# Editing a minibinder against a Veillonella Asp23/Gls24 protein

The target is an Asp23/Gls24 family envelope stress response protein from Veillonella.

Target sequence: MSQDDKLNYGLDTATVDIADSVIIDVAIKPLSTIPGIHSLSPRLYDEIVDGITNAFGQKNLPGINVKHRKGFIEINVYIRCLYGYNVIDIAKQLQSEIKQTLKNTLDLDHVKVDVHIEGIIKE

Starting binder sequence: PPYFRSPEEYYKVYRALEEAYEQGDDERFIEIVREAFAGYMSEEDLEEFLAYIRELLREVRARQ

Here is the predicted structure of the unmutated complex.
């Protein structure tokens, strides 16, 4: 039997259902604030082709996906970085900021963020 | 290019394409691609890409 608090009304009883699209909408915001991130990978026109051939509606969103695990939310982010930046530092900063914004905006506590460095771009 | 450097705009365009595809609205699908890539490509390259996308859509629909 759940130990949910019958004296509380609201979100702390974990009855809120948050759609994966909302989680992704919040999780992508830090990508625009971290220096050295060039883009999500892959490129849009490649994803259009892949979406058509591999059934758009059954595919994870381009460059980011959410998996629900027992007790955890796993977020996989695929990025390309700018040349001249430390990619490990970028990855650590992105993990921390995604975890922080999901906690602050959606009150999600058990989040694992895996960052995949797909390439380095020299501009 | 803005779409490659703005994850929020990338995501918005991708979701719009998914919606049009799910609804079987291939005309709208093509228009979203055209709008997204206007200014990225010459008109000639864009029309060639759109023709390719039309062929892919036709092929997938025929396999249903």
């Amino acid at each position: 039997m759940s130990q949910d608090d019958k004296l509380n009304y609201g979100l702390d009883t974990a009855t809120v259902d948050i759609a994966d699209s909302v989680i992704i909408d919040v999780a992508i915001k830090p990508l625009s604030t971290i220096p050295g991130i060039h883009s999500l990978s892959p490129r849009l026109y490649d994803e259009i082709v892949d979406g058509i051939t591999n059934a758009f509606g059954q595919k994870n969103l381009p460059g980011i996906n959410v998996k629900h695990r027992k007790g955890f939310i796993e977020i996989n982010v695929y990025i390309r970085c700018l040349y001249g930046y430390n990619v490990i530092d970028i990855a650590k900063q992105l993990q921390s900021e995604i975890k922080q914004t999901l906690k602050n905006t959606l009150d999600l506590d058990h989040v694992k963020v895996d960052v995949h460095i797909e390439g380095i771009i020299k501009e | 290019p803005p779409y490659f450097r703005s994850p929020e705009e990338y995501y918005k365009v991708y979701r719009a394409l998914e919606e049009a595809y799910e609804q079987g609205d291939d005309e709208r699908f093509i228009e979203i691609v055209r709008e997204a890539f206007a200014g990225y490509m010459s008109e000639e390259d864009l029309e060639e890409f759109l023709a390719y996308i039309r062929e892919l859509l036709r092929e997938v629909r025929a396999r249903q």

Every structure and binding outcome here is a model's prediction, and none has been measured.

## R5Q

Does R5Q cost us any binding? No, predicted binding holds. The model cannot place the starting binder reliably, and in the variant this loop glutamine finds no lasting partner on the target. The starting design remains the parent sequence, which each variant is built from and compared with.

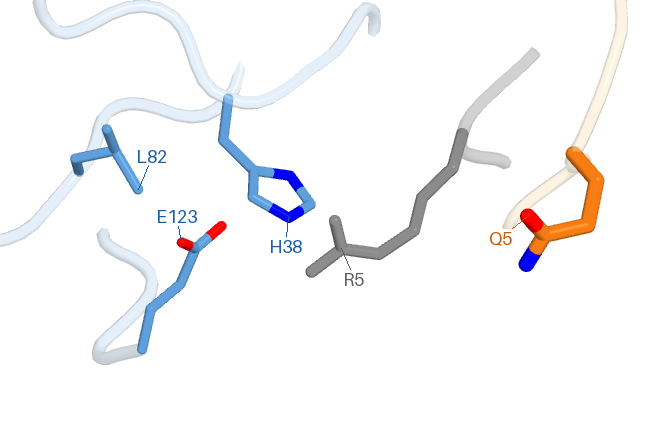
R5Q near target H38, L82 and E123, with the old side chain gray, the new one orange and target residues blue. Here and below, any dashes link polar atoms that lie close in one sampled model; some don't hold up in repeat predictions, and the text doesn't count them.

## F4P + Y14W + Y21F

How does F4P + Y14W + Y21F compare with the parent sequence? It is predicted to bind better, and now takes a definite pose. On the binder's first helix, W14 lies against target E47, F56, L61 and P62, while F21 meets target A55 and F56. P4, in a loop, makes no steady contact.

Aromatic rings plausibly suit this largely nonpolar surface, though no single edit can take the credit. All three carry forward.

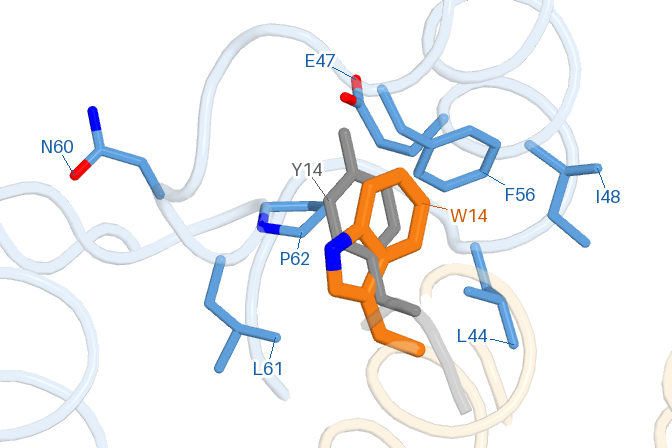
Y14W among target L44, E47, I48, F56, N60, L61 and P62.

## R15N + F37K

How does R15N + F37K alter the interaction? The model weakens it greatly and loses the pose. Binder R15, on the first helix, had touched target S21 and formed a salt bridge with D25. Binder F37, on the second, had rested against target L44, Y45 and I48. Asparagine lacks the charge for that bridge and lysine brings charge to a greasy patch, so either could be responsible.

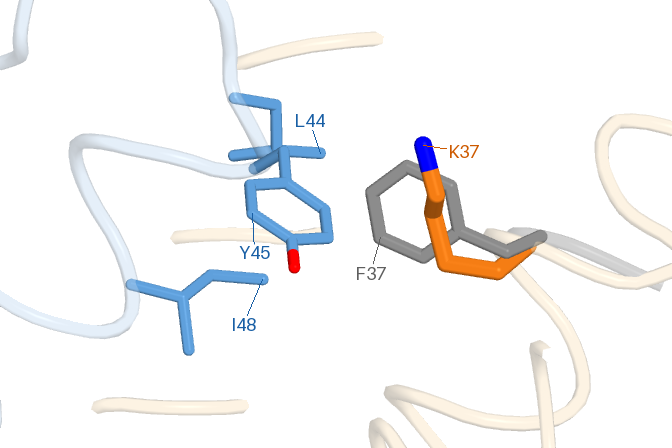
F37K laid onto the parent's pose, beside target L44, Y45 and I48.

## Y11F

Would skipping Y11F mean missing a better binder? No, it is predicted to bind about the same. The first-helix ring keeps its contacts with target I28 and L61 but gives up the hydroxyl's hydrogen bond to D25. That bond appears dispensable, and the parent sequence keeps Y11.

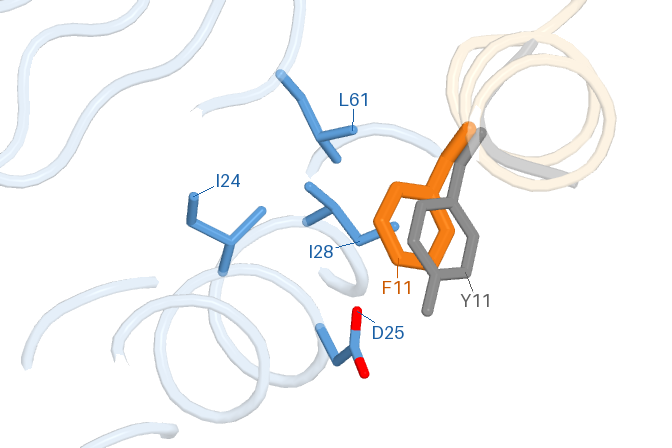
Y11F beside target I24, D25, I28 and L61.

## W14K

Which way does W14K shift affinity? Downward, the model predicts, and the pose becomes uncertain. The tryptophan had spanned target E47, F56, L61 and P62. Lysine could in principle pair with E47, but a thin, charged chain is probably a poor substitute for a broad ring over the nonpolar residues.

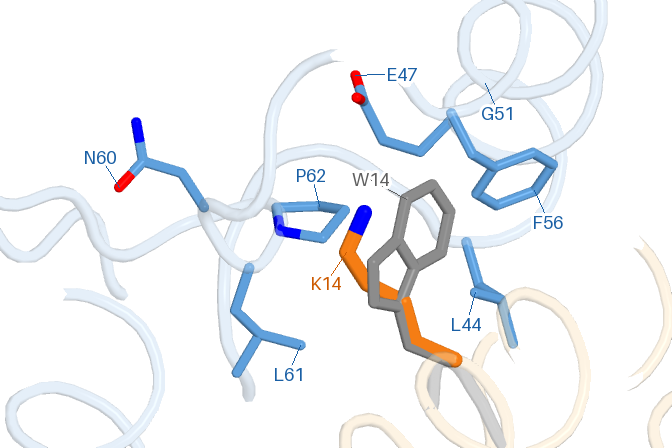
W14K laid onto the parent's pose, among target L44, E47, G51, F56, N60, L61 and P62.

## R15I + E22D + I53Y

Is R15I + E22D + I53Y expected to enhance or reduce affinity? It is expected to reduce it sharply, with no reliable pose. Isoleucine cannot reproduce binder R15's salt bridge to target D25. On the third helix, tyrosine adds bulk where binder I53 met target I52. Binder E22 had no steady contact to lose, which makes the other two edits likelier suspects.

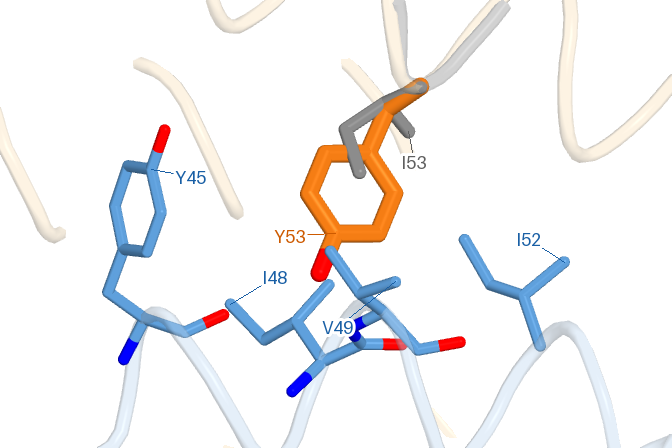
I53Y laid onto the parent's pose, near target Y45, I48, V49 and I52.

## R5F

Is there a binding penalty for R5F? No, predicted binding improves. The loop arginine had no lasting contact, whereas phenylalanine settles against target L44. Glutamine found no partner here either, so the gain probably comes from covering the leucine with a nonpolar ring. R5F joins the parent sequence.

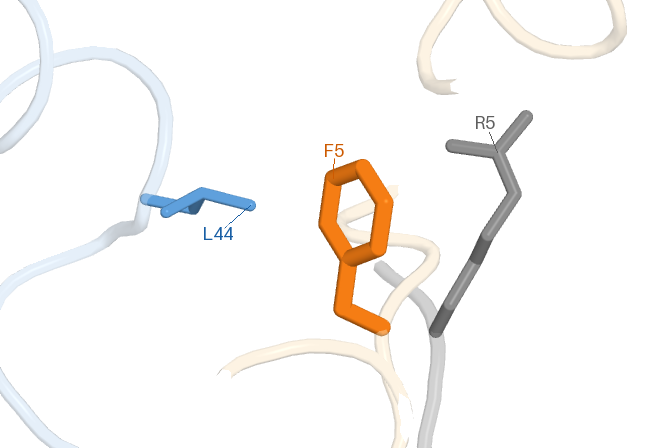
R5F beside target L44.

## E18R + F29A + F37W

How does E18R + F29A + F37W measure up to the parent sequence? Its predicted binding is far worse, and the model can no longer place it. Binder E18, on the first helix, had touched target F56. On the second helix, F29 had covered target I48, I52 and F56, and F37 had met Y45 and I48.

Alanine probably leaves a hollow and tryptophan may crowd its site, but neither effect can be separated from the charge reversal at position 18.

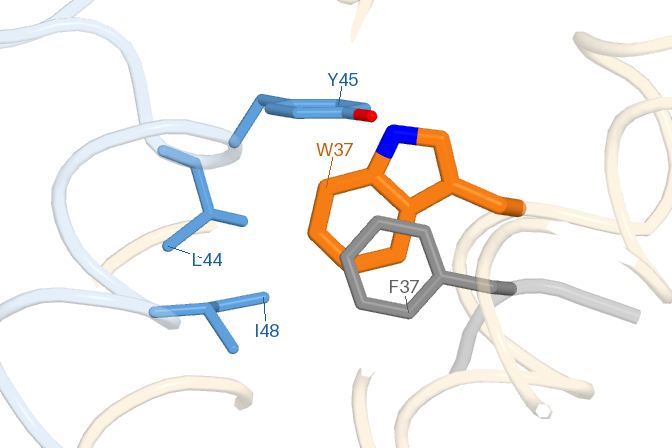
F37W near target L44, Y45 and I48.

## E8M + I53L

What does E8M + I53L do to the interaction? It strengthens it greatly in the model. On the first helix, binder E8 had contacted target I28 and formed a salt bridge with K29, while M8 only grazes I28 and S32. Binder L53 keeps isoleucine's contact with target I52 and also reaches I48. Elsewhere, binder P7 gains a contact with target S39, and Y10 a hydrogen bond to the backbone of P62.

Leucine's shape may fit the nonpolar surface better, or the first helix may seat better without glutamate. Their shares are unknown, and both edits carry forward.

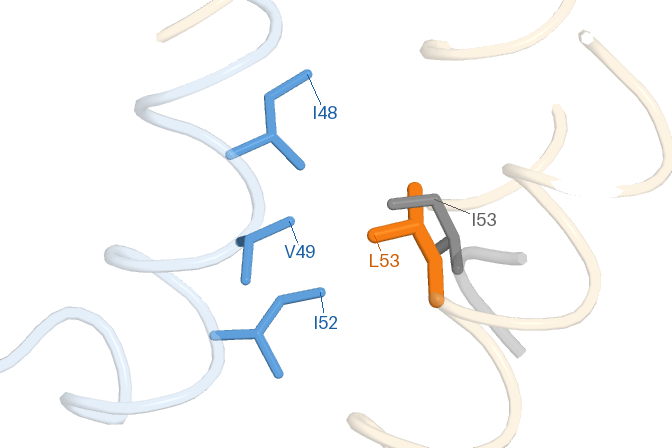
I53L beside target I48, V49 and I52.

## Y10K + R15Y + L17I

Would we overlook a better binder by passing over Y10K + R15Y + L17I? No, predicted binding falls steeply. All three sit on the first helix. Binder Y10 had touched target L40, L44, L61 and P62 and hydrogen-bonded to the backbone of P42 and P62, but lysine keeps only a contact with P62.

Y15 touches target S21 without arginine's salt bridge or backbone bonds. I17 retains target I48 and adds F56, yet this and new polar contacts elsewhere seem unable to offset the losses.

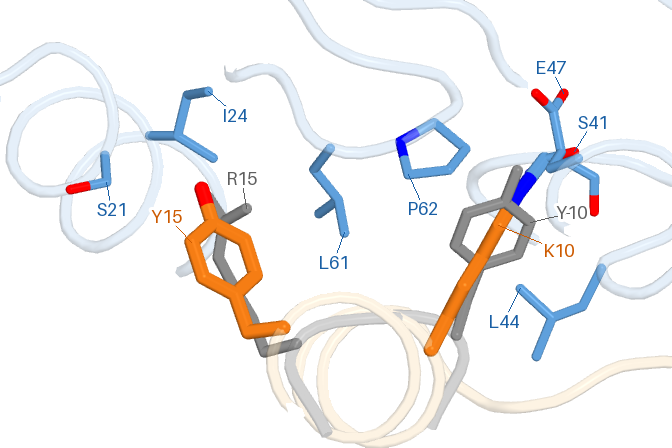
Y10K and R15Y with target S21, I24, S41, L44, E47, L61 and P62.

## E18M

In which direction does E18M move affinity? Predicted affinity drops. Methionine keeps glutamate's contact with target F56 and adds K59, but binder Y10 and R15 lose hydrogen bonds to the backbone of target P62 and K59, and binder V60 leaves target A55. An acid may suit the neighborhood of K59 better, although the parent sequence shows no salt bridge from E18.

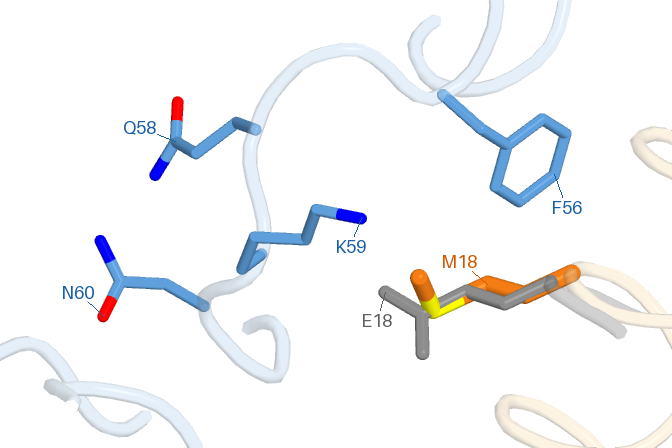
E18M beside target F56, Q58, K59 and N60.

## Y3F

Should we expect Y3F to raise or lower affinity? We should expect it lower. In the binder's opening loop, Y3 lies against target H38, S39 and R43 and hydrogen-bonds to the backbone of L44. Phenylalanine merely brushes R43, and binder Y10 and R63 also lose bonds to the target's backbone. Unlike the hydroxyl of binder Y11, this one appears to hold its ring in place.

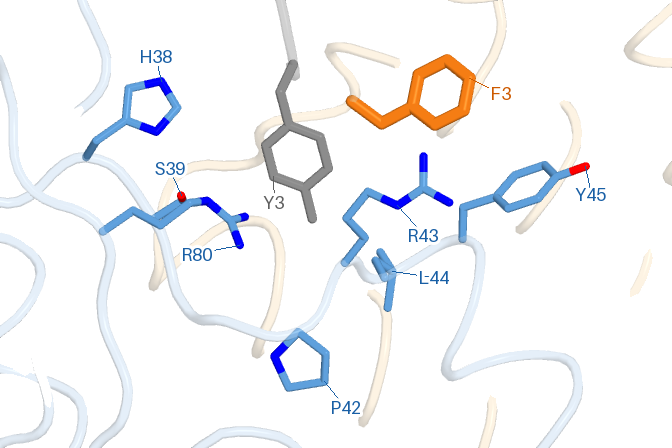
Y3F among target H38, S39, P42, R43, L44, Y45 and R80.

## E18M + Y52E

Does E18M + Y52E give up any binding? Yes, predicted binding weakens. M18 again meets target F56 and K59. On the third helix, binder Y52 had rested against target V49, where glutamate finds no stable contact, and binder Y3 and Y10 lose backbone bonds to the target. Charge is an unlikely match for valine, but E18M is unfavorable alone, so the cost of Y52E is unclear.

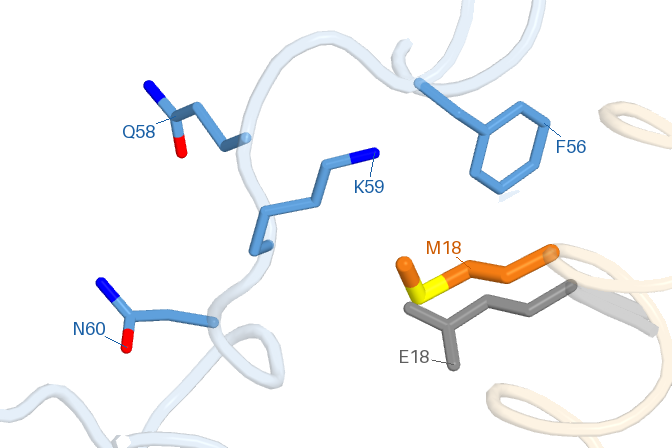
E18M with target F56, Q58, K59 and N60.

## R15Y

Where does R15Y stand against the parent sequence? It is predicted to bind far worse. Arginine formed a salt bridge with target D25 and hydrogen bonds to the backbone of S21 and K59, whereas tyrosine only skims S21. Binder Y3 and P7 lose contacts too.

This edit alone produces a large loss. Together with the asparagine and isoleucine variants, it suggests the site needs arginine's reach, charge and hydrogen-bond donors.

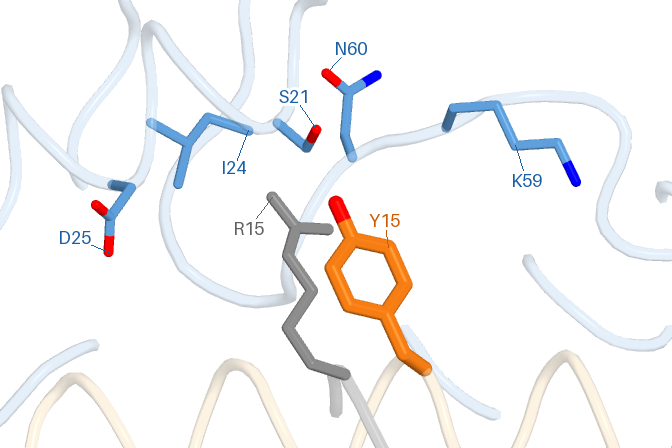
R15Y near target S21, I24, D25, K59 and N60.

## M8P + F49H + Y52F

How does M8P + F49H + Y52F change the interaction? The predicted interaction is much weaker. On the third helix, H49 still meets target Y45 and F52 still meets V49. P8 loses methionine's light touch on target I28 and S32, and binder Y3 loses its hold on target S39, R43 and L44.

The edited residues' own contacts explain little. Proline may distort the start of the first helix and displace the neighboring loop, or histidine may be too polar for its site.

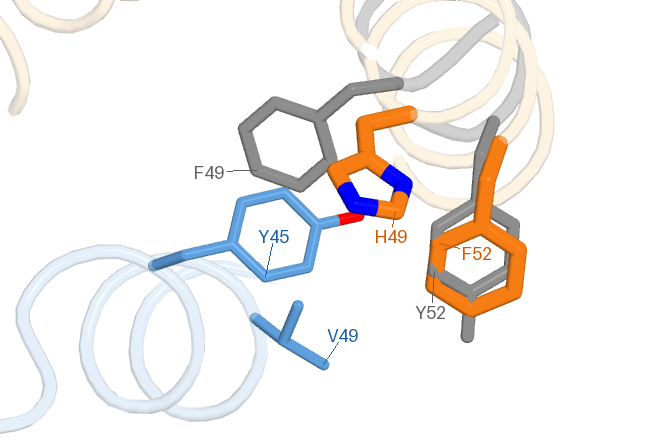
F49H and Y52F beside target Y45 and V49.

## P7N + M8F

Would leaving out P7N + M8F deprive us of a better binder? No, predicted binding declines sharply. Binder P7 had touched target L31 and S39. Asparagine keeps L31 and trades S39 for L40, including a backbone hydrogen bond, while F8 makes no lasting contact. Binder Y3 and Y10 lose bonds to the backbone of target L44 and P42. Proline's rigidity may help position this end of the helix, though either edit could be the cause.

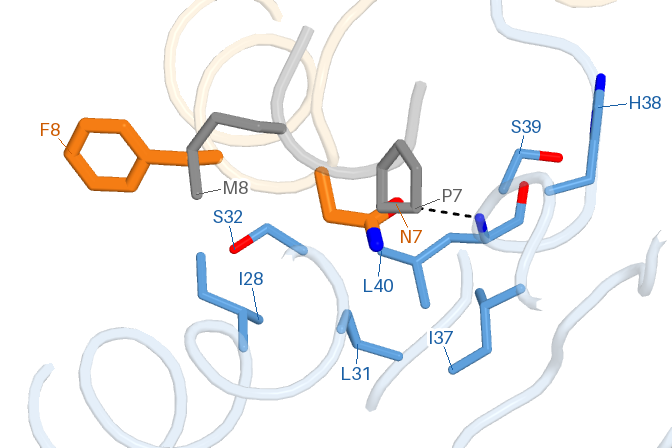
P7N and M8F among target I28, L31, S32, I37, H38, S39 and L40.

## What this target wants from a binder

The best design carries F4P + R5F + E8M + Y14W + Y21F + I53L. It has a confidently modelled interface and is predicted to bind far better than the start.

Final binder sequence: PPYPFSPMEYYKVWRALEEAFEQGDDERFIEIVREAFAGYMSEEDLEEFLAYLRELLREVRARQ

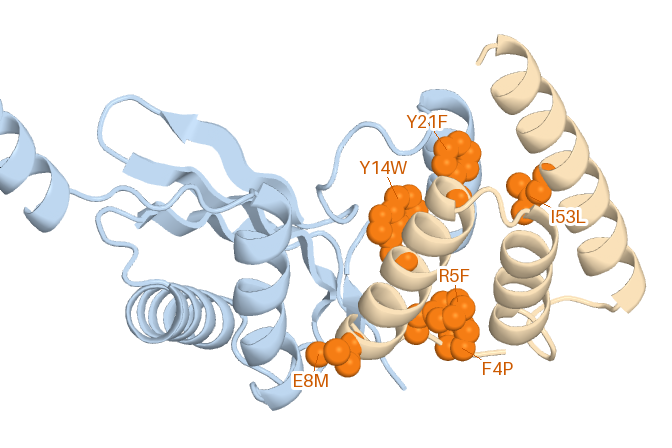
The final complex, with the target pale blue, the binder pale orange and side chains that differ from the start as orange spheres.

The predictions favor broad nonpolar coverage of target L44, Y45, I48, V49, I52, F56, L61 and P62. Single edits support phenylalanine at binder position 5 and tryptophan at 14. Binder Y10, F21, F29, F37 and L53 also cover this surface, and P7 meets target L31 and S39, but these positions were only edited alongside others. Position 11 accepts either tyrosine or phenylalanine.

The predictions also favor particular polar groups: binder R15 for target D25 and the nearby backbone, the hydroxyl of binder Y3 for the backbone of target L44, and glutamate over methionine at binder position 18.

They argue against replacing R15, putting charge in place of interface aromatics, or disturbing the binder's opening loop and the start of its first helix. A new local contact is a poor bargain in these models when established hydrogen bonds are lost elsewhere.